# Substitution by substitution: an antibody Fv against an AraC-type ligand-binding domain

The target was the ligand-binding domain-containing protein of a bacterial AraC-type transcription regulator: MKSPTTVINLLADLPADSPEEVVSVLLAVPGLRVERIVSTGQASPPGFYYDQPQAEWVAVLAGSADLRFADETEPQHLVAGDAVLIAAHRRHRVDRTESPTIWLAIHFGPDGELVEAG

The starting Fv, with heavy chain (HC) and light chain (LC) each numbered sequentially: VH: EVQLQQSGAELVKPGASVKLSCTASGFTITSYFIHWVKQRPEQGLEWIGRIKLGRDDLKYDPKFQGKATITADTSSNTAYLQLSSLTSEDTAVYYCARGRGIFYWGQGTTLTVSS VL: DIVLTQSQKFMSTSVGDRVSVTCKASQNIEKYLAWYQQKPGQSPKALIYSASKRMSGVPDRFTGSGSGTDFTLTISNVQSEDLAEYFCQQYYDDSLTFGGGTKLEIK

Predicted complex (target, then binder):
């Protein structure tokens, strides 16, 4: 039996404020995971950095955020329409998010060579 | 519903090793930090360490370096805590928990180390 | 390590009363403090995050206050089901620590 087409609106059905960002897995296959992340003002605690084994391509669909890389002196100021590639193991943190900020995140790998687009 | 289901009580002899499990439902384990916490009545709650996105995003409290090994299996949505060279000091209830600040807890696993 | 001190290990109160549980941090942790309730035989349950924000489903008689180094959990109109141990926990830095706990008895 064939399933009907499912259309989702990534900008709708936003969660209420919560102690942490709300992550919804949109698609997962071997080597690839697509998530919607909704931030409601969360920021990384002082001294905290992510260090991920998979690369992450992330786009801001709504709102704004400050993404800080440990190897840069200034944060990247991201607004709706901005996207950035976070290389595997590149230490980063989120200094600030607007409430709400909606991210589309694509995690991929395994570890290995990344073929740069455009 | 966020739920963390932990494995059942263990009775083990000194010197052995044990592997405790924590299976998530209502969320994907790789999307969040999973922590392990030890509780003894007289010593309170002690943070053991955390894992996210595999082994490279691991941190342990120095007191548990060499004692504890935290792993995760994404295909089973399960985190694990392995404790080695068990002594009576390892007798405790062990919790897994989810969150940047540990906001969601499993039900706990009682480990008893007795000769 | 950031040390959290709950100076009262035991407190006794009556249904309908107001009680305050205190937590003092060894350094400024801003508002990165959570409060937990652990009823006998159960795992901890989060009540408060960011020092003063209630988790979903937590009754409004539980309020958190403070910032920096001094924090308070206040339970107004205490109910019999509030019999529990209450812990503070900091998530200011990358190593998490817990207060020693305060056991609340209901007369």
């Amino acid at each position: 039996m064939k399933s009907p087409t499912t259309v989702i609106n990534l900008l709708a059905d936003l969660p209420a404020d919560s102690p942490e960002e709300v992550v919804s897995v949109l698609l997962a296959v071997p080597g690839l995971r697509v998530e919607r992340i909704v931030s409601t003002g969360q920021a990384s605690p002082p001294g905290f950095y992510y260090d991920q084994p998979q690369a992450e391509w992330v786009a801001v669909l709504a709102g704004s955020a400050d993404l800080r890389f440990a190897d840069e002196t200034e944060p990247q100021h991201l607004v709706a329409g901005d996207a950035v590639l976070i290389a595997a193991h590149r230490r980063h943190r989120v200094d600030r998010t607007e409430s709400p900020t909606i991210w589309l995140a694509i995690h991929f790998g395994p570890d290995g060579e990344l073929v740069e687009a455009g | 519903e966020v739920q963390l289901q932990q494995s059942g009580a263990e009775l083990v002899k000194p010197g052995a090793s044990v592997k405790l499990s924590c299976t998530a439902s209502g969320f994907t384990i790789t999307s969040y930090f999973i922590h392990w916490v030890k509780q003894r009545p007289e010593q309170g709650l002690e943070w053991i360490g955390r894992i996210k996105l595999g082994r490279d995003d691991l941190k342990y409290d120095p007191k548990f370096q060499g004692k504890a090994t935290i792993t995760a299996d994404t295909s089973s949505n399960t985190a694990y805590l392995q404790l080695s060279s068990l002594t009576s000091e390892d007798t405790a209830v062990y919790y897994c928990a989810r969150g940047r600040g540990i906001f969601y807890w499993g039900q706990g696993t009682t480990l008893t180390v007795s000769s | 390590d950031i040390v959290l001190t709950q100076s009262q290990k035991f407190m006794s109160t009556s249904v309908g009363d107001r009680v305050s549980v205190t937590c003092k941090a060894s350094q400024n942790i801003e508002k990165y403090l959570a409060w937990y309730q652990q009823k006998p035989g159960q795992s901890p349950k989060a009540l408060i995050y960011s020092a003063s924000k209630r988790m979903s489903g937590v009754p409004d008689r539980f309020t958190g206050s403070g910032s920096g180094t001094d924090f308070t959990l206040t339970i107004s109109n205490v109910q019999s089901e509030d019999l529990a141990e209450y812990f503070c926990q900091q998530y200011y830095d990358d190593s998490l620590t817990f207060g020693g706990g305060t056991k609340l008895e209901i007369k």

All structures and binding effects here were computed from models of the complex, not measured.

## Round 1: LC Y49Q

LC Tyr49, a framework residue, rested against target Ser18 and Pro19. Glutamine in its place was predicted to impair binding, and the starting design remained the incumbent. The variant could not be placed reliably on the target. Aromatic rings pair well with proline, and a flexible amide was probably a poor stand-in.

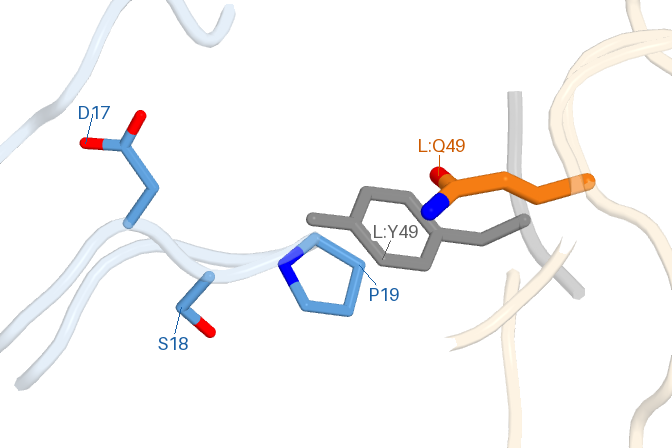
LC Y49Q near target Asp17, Ser18 and Pro19, with the old side chain in gray, the new one in orange and target residues in blue. Here and below, any dashes link polar atoms that lie close in one sampled model; only those that persist from model to model count as bonds in the text.

## Round 2: HC G99R + HC Y104F

In CDR-H3, HC Gly99 and HC Tyr104 each only grazed target Glu20. Replacing both was expected to reduce affinity sharply, and the pair was dropped. No dependable binding mode emerged. Arginine might seem a natural partner for glutamate, but putting it where glycine sat could crowd or reshape the loop. The lost tyrosine hydroxyl may also have mattered.

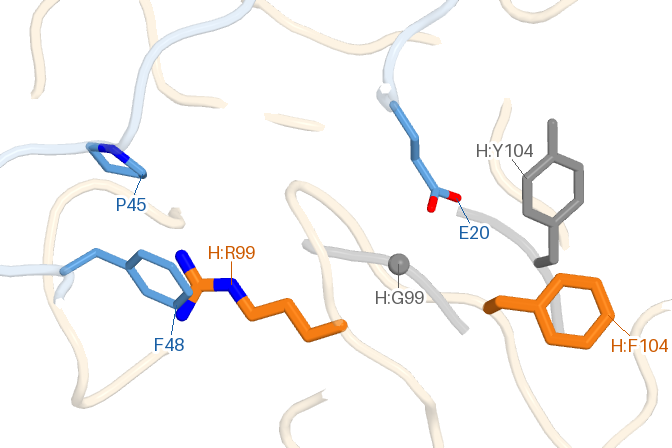
HC G99R + HC Y104F, shown with target Glu20, Pro45 and Phe48.

## Round 3: LC Y49K + LC Y92F

LC Tyr49 lay against target Ser18 and Pro19, while LC Tyr92 in CDR-L3 met target Pro46. The combination was computed to be strongly unfavorable and was discarded. Its position on the target was uncertain. Lysine, which swapped a ring for a charged chain, was the more drastic change, though this round alone could not assign blame.

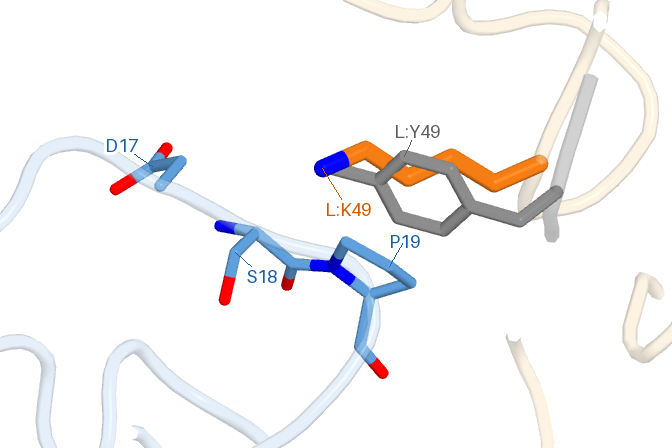
LC Y49K beside target Asp17, Ser18 and Pro19.

## Round 4: HC R55Y

HC Arg55 in CDR-H2 had no consistent contact with the target. Tyrosine here was expected to enhance affinity, and the variant became the incumbent. The new ring settled against target Tyr50 and Gln52. The gain most likely came from turning an idle, mobile side chain into a broad packing surface.

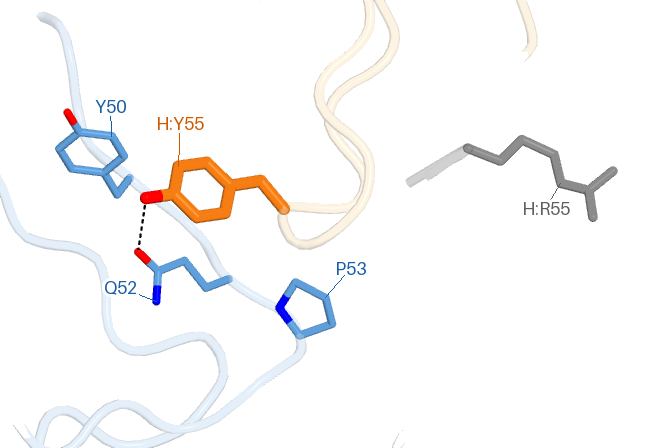
HC R55Y with target Tyr50, Gln52 and Pro53.

## Round 5: LC Y92F

This substitution, now on its own, removed the hydroxyl from the LC ring that touched target Pro46. Predicted binding was essentially unchanged, so the incumbent stayed. Phenylalanine kept the same contact, suggesting that the ring did the work. It also pointed to LC Y49K as the likelier culprit in round 3.

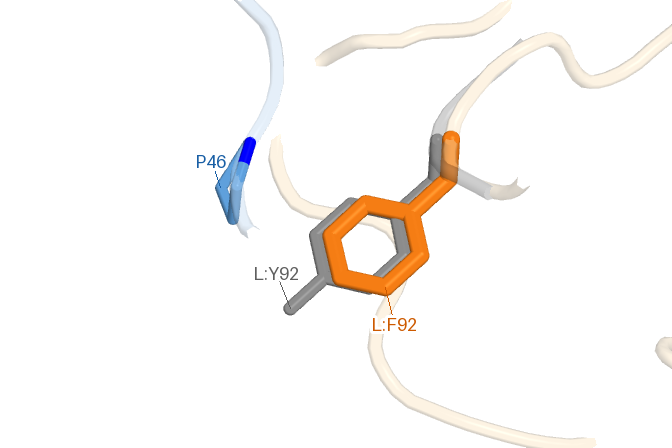
LC Y92F next to target Pro46.

## Round 6: HC R98K + HC Y104D

HC Arg98 formed a salt bridge with target Glu20, and HC Tyr104 brushed target Pro19 and Glu20. Together, the substitutions were predicted to impair binding severely and were rejected. The model gave no trustworthy arrangement of the complex. Lysine keeps the charge but lacks arginine's reach and forked hydrogen bonding, while aspartate could repel target Glu20. Either or both might have been responsible.

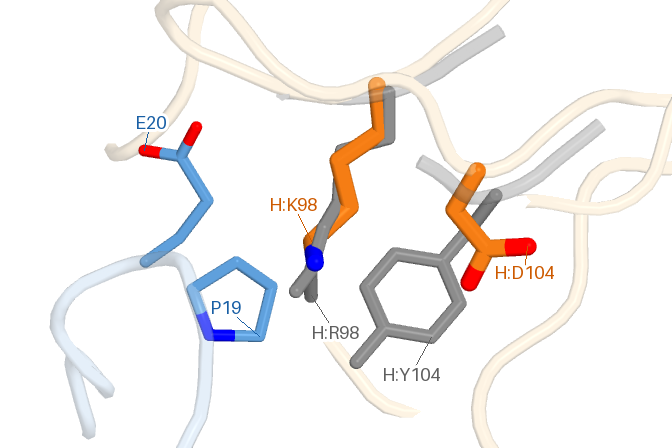
HC R98K + HC Y104D near target Pro19 and Glu20.

## Round 7: HC Y32A

In CDR-H1, HC Tyr32 leaned on target Glu20 and Val23 and hydrogen-bonded to the Val23 backbone. Trimming it to alanine was computed to be unfavorable, so tyrosine was retained. Although the variant's placement was too uncertain to interpret, a methyl group could hardly have replaced both the ring's packing and its hydrogen bond.

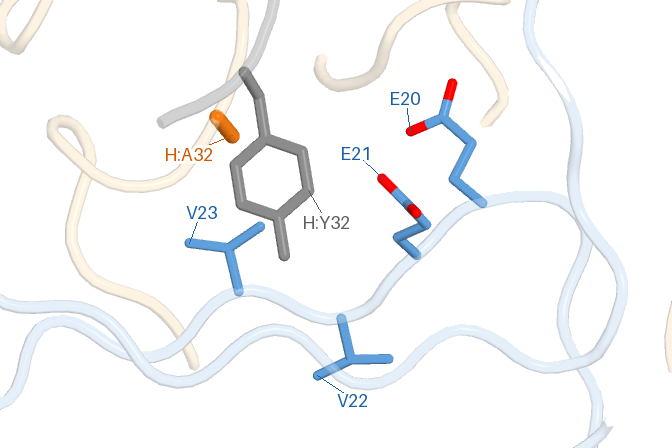
HC Y32A alongside target Glu20, Glu21, Val22 and Val23.

## Round 8: HC L53I + LC Y49L

HC Leu53 in CDR-H2 made no lasting target contact, whereas LC Tyr49 covered target Ser18 and Pro19. This pair was expected to reduce affinity and was not kept.

HC Ile53 also stayed clear of the target, and LC Leu49 reached Pro19 but lost Ser18. A new hydrogen bond from HC Tyr55 to target Glu35 evidently did not compensate. Every variant lacking a ring at LC 49 had fared poorly, hinting that hydrophobicity alone was insufficient, although an indirect effect of the isoleucine remained possible.

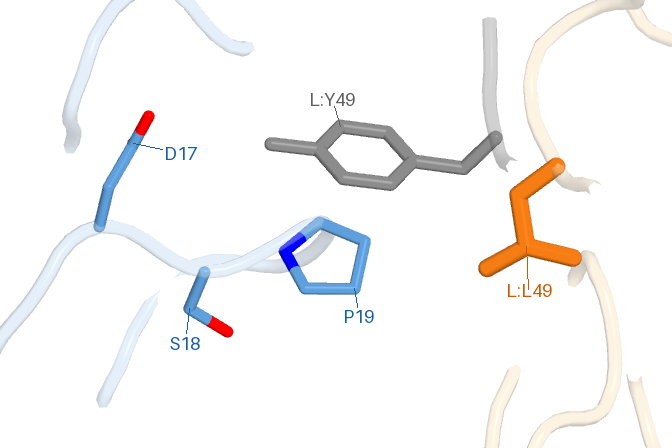
LC Y49L with target Asp17, Ser18 and Pro19.

## Round 9: HC F103M + LC D94Q

HC Phe103 in CDR-H3 sat against target Pro19, and LC Asp94 in CDR-L3 skimmed target Phe48. The changes were computed to be roughly neutral, leaving the incumbent in place. HC Met103 spread along target Ser18, Pro19 and Glu20, and LC Gln94 met Phe48 more fully. These extra contacts brought no net gain, perhaps because flexible side chains pay a price for becoming ordered.

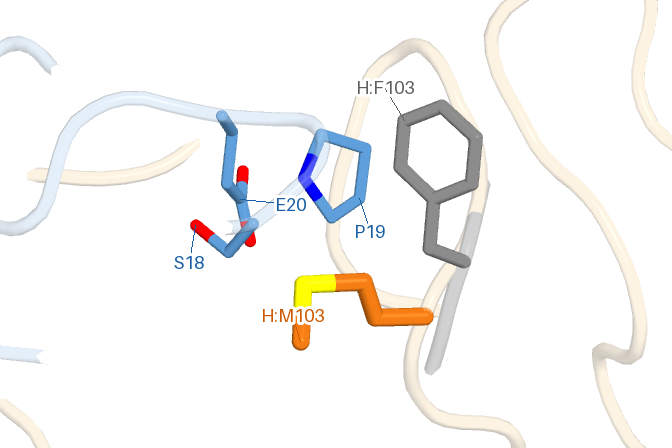
HC F103M beside target Ser18, Pro19 and Glu20.

## Round 10: HC S31N + HC Y55Q

HC Ser31 in CDR-H1 touched target Val23 and hydrogen-bonded to target Glu35, while HC Tyr55 contacted target Tyr50 and Gln52. A large loss of affinity was predicted, and both original residues stayed. No convincing complex was obtained. Glutamine gave up the ring that had helped in round 4, and asparagine may have been too bulky for the serine's niche.

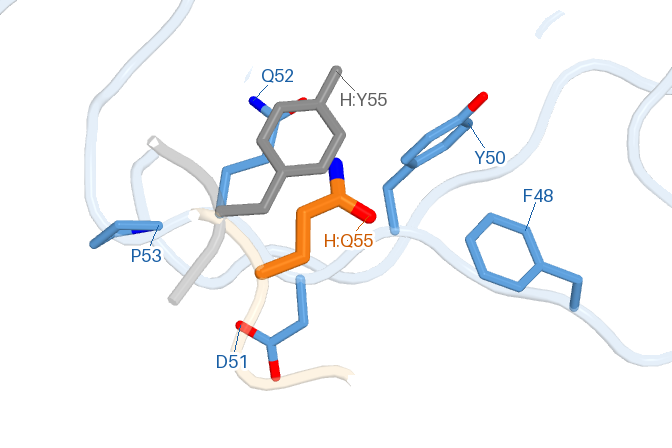
HC Y55Q among target Phe48, Tyr50, Gln52 and Pro53.

## Round 11: HC L53Q + HC D56F

Both sites lay in CDR-H2, where HC Leu53 had no regular target partner and HC Asp56 touched target Pro53. The pair was predicted to improve binding greatly and became the incumbent.

HC Phe56 extended over target Pro53 and Gln54, while HC Gln53 made no persistent contact. Hydrogen bonds also appeared from HC Lys52 to target Tyr50, from the HC Gly54 backbone to target Arg33, and from HC Tyr55 to target Glu35. A ring plausibly suited the proline better than a carboxylate did, but the whole loop seemed better seated, and either substitution could have contributed.

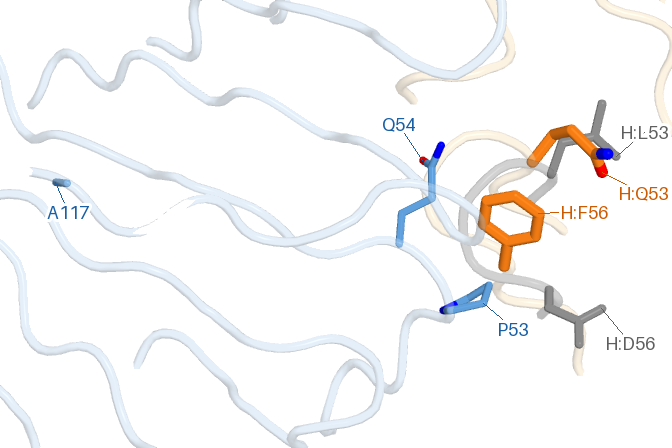
HC L53Q + HC D56F, shown with target Pro53, Gln54 and Ala117.

## Round 12: HC R50Y

HC Arg50 in CDR-H2 made only glancing contact with target Phe48. Tyrosine was computed to be highly unfavorable and was not adopted.

The ring found no stable target partner. LC Asp94 moved against target Phe48, but HC Lys52 lost its hydrogen bond to target Tyr50, and HC Tyr55 lost both its bond and its packing with target Glu35. Despite its small direct role, the arginine apparently helped hold the loop in position.

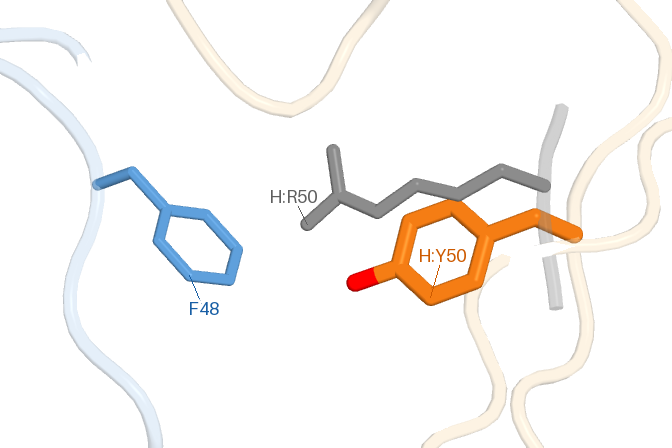
HC R50Y near target Phe48.

## Round 13: LC Y49F + LC D94A

In the incumbent, LC Tyr49 contacted target Pro19, and LC Asp94 just reached target Phe48. Affinity was expected to stay about level, and neither substitution was carried forward.

LC Phe49 touched target Ser18 and Pro19, consistent with the ring mattering more than its hydroxyl, and LC Ala94 met target Pro45. HC Arg100 gained a hydrogen bond to the target Ala43 backbone, and LC Lys53 a salt bridge to target Asp17. Those gains may have been offset as HC Arg100 parted from target Phe48 and LC Tyr32 from target Pro46.

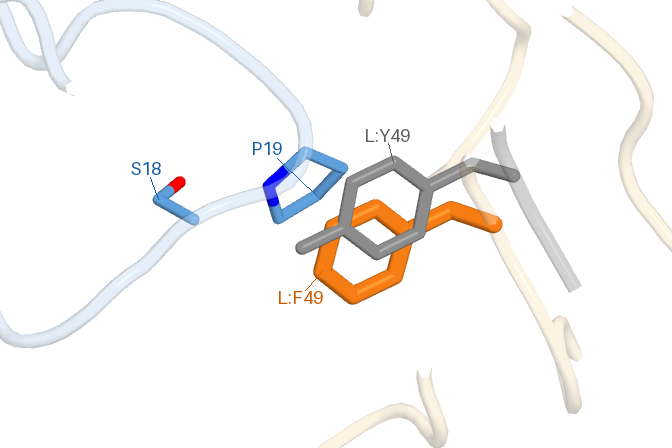
LC Y49F against target Ser18 and Pro19.

## Round 14: LC Y32W

LC Tyr32 in CDR-L1 rested on target Pro46. Enlarging it to tryptophan was predicted to improve binding, making this variant the incumbent. The indole spanned target Ser44, Pro45 and Pro46. Its wider face probably suited the consecutive prolines, which offer a rigid, nonpolar surface.

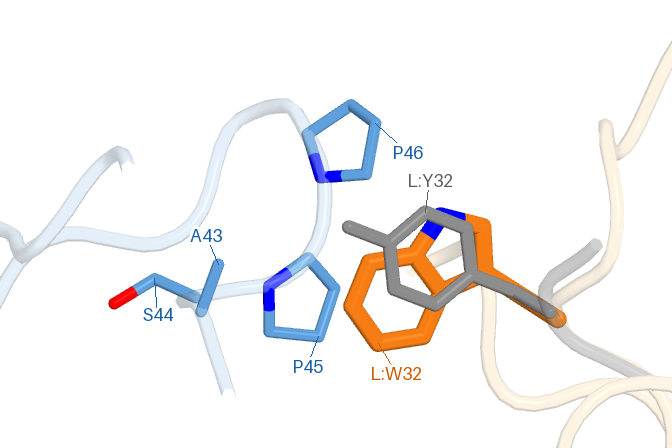
LC Y32W along target Ala43, Ser44, Pro45 and Pro46.

## Round 15: HC R100F + HC I102M

In CDR-H3, HC Arg100 lay against target Pro45 and hydrogen-bonded through its own backbone to target Glu20. HC Ile102 had no sustained target contact. The pair was computed to be favorable and took over as the incumbent.

HC Phe100 nestled against target Pro45 and Phe48, a nonpolar patch that plausibly preferred a ring to a charge. HC Met102 stayed off the target, though an indirect contribution could not be excluded. HC Thr30 and HC Ser31 gained hydrogen bonds to target Arg33 as HC Gly54 lost its own. HC Phe33 picked up target Tyr50, while HC Tyr32 slipped off target Glu20.

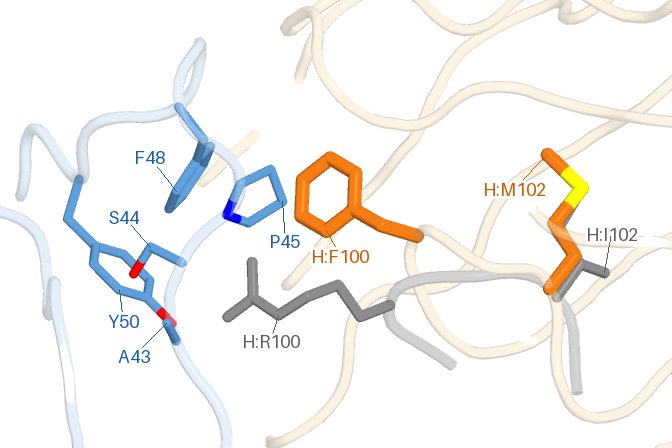
HC R100F + HC I102M with target Ala43, Ser44, Pro45, Phe48 and Tyr50.

## Round 16: HC T28V

HC Thr28 in CDR-H1 touched target Val25. Valine made no appreciable difference to predicted binding, and threonine was kept. The similarly shaped side chain preserved the contact, so shape seemed to matter more than polarity here.

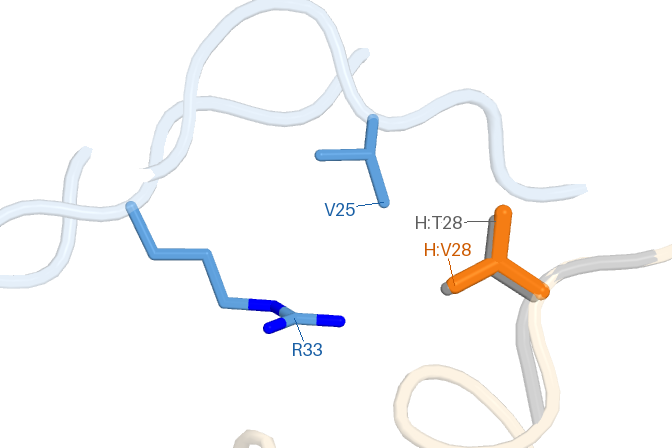
HC T28V near target Val25 and Arg33.

## The best design and what this target wants

The round 15 design was the best overall, carrying HC L53Q + HC R55Y + HC D56F + HC R100F + HC I102M + LC Y32W. It had a confidently modelled interface and was expected to bind far more tightly than the start.

Its sequence: VH: EVQLQQSGAELVKPGASVKLSCTASGFTITSYFIHWVKQRPEQGLEWIGRIKQGYFDLKYDPKFQGKATITADTSSNTAYLQLSSLTSEDTAVYYCARGFGMFYWGQGTTLTVSS VL: DIVLTQSQKFMSTSVGDRVSVTCKASQNIEKWLAWYQQKPGQSPKALIYSASKRMSGVPDRFTGSGSGTDFTLTISNVQSEDLAEYFCQQYYDDSLTFGGGTKLEIK

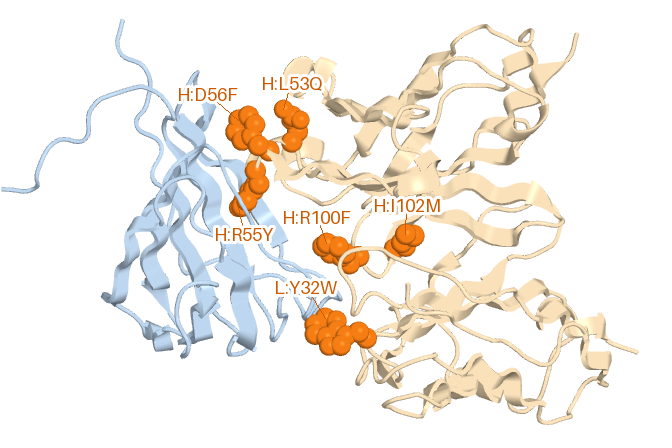
The final complex, with the target in pale blue, the binder in pale orange and side chains that differ from the start as orange spheres.

Above all, the predictions favored aromatic rings against the target's proline-rich loops. LC Trp32 covered target Ala43 through Pro46, and HC Phe100 met Pro45 and Phe48. HC Tyr55 engaged target Glu35, Tyr50 and His107, with HC Phe56 on Pro53 and Gln54. Tyrosine or phenylalanine appeared to serve at LC 49, facing target Pro19, and at LC 92, facing Pro46.

The models also favored keeping the polar anchors: HC Arg98 for target Glu20, HC Tyr32 for the Val23 backbone, HC Thr30 and HC Ser31 for Arg33, HC Ser31 also for Glu35, and HC Lys52 for Tyr50. HC 28, HC 103 and LC 94 tolerated the changes tried, without net benefit.

The predictions argued against removing the ring at LC 49 or HC 32, and against putting tyrosine in place of HC Arg50. Changes at HC 31, 98, 99 and 104 also looked risky, though they were tested only in pairs. Added bulk looked most promising where a ring could lie directly on a target proline or aromatic residue without disturbing the surrounding hydrogen bonds.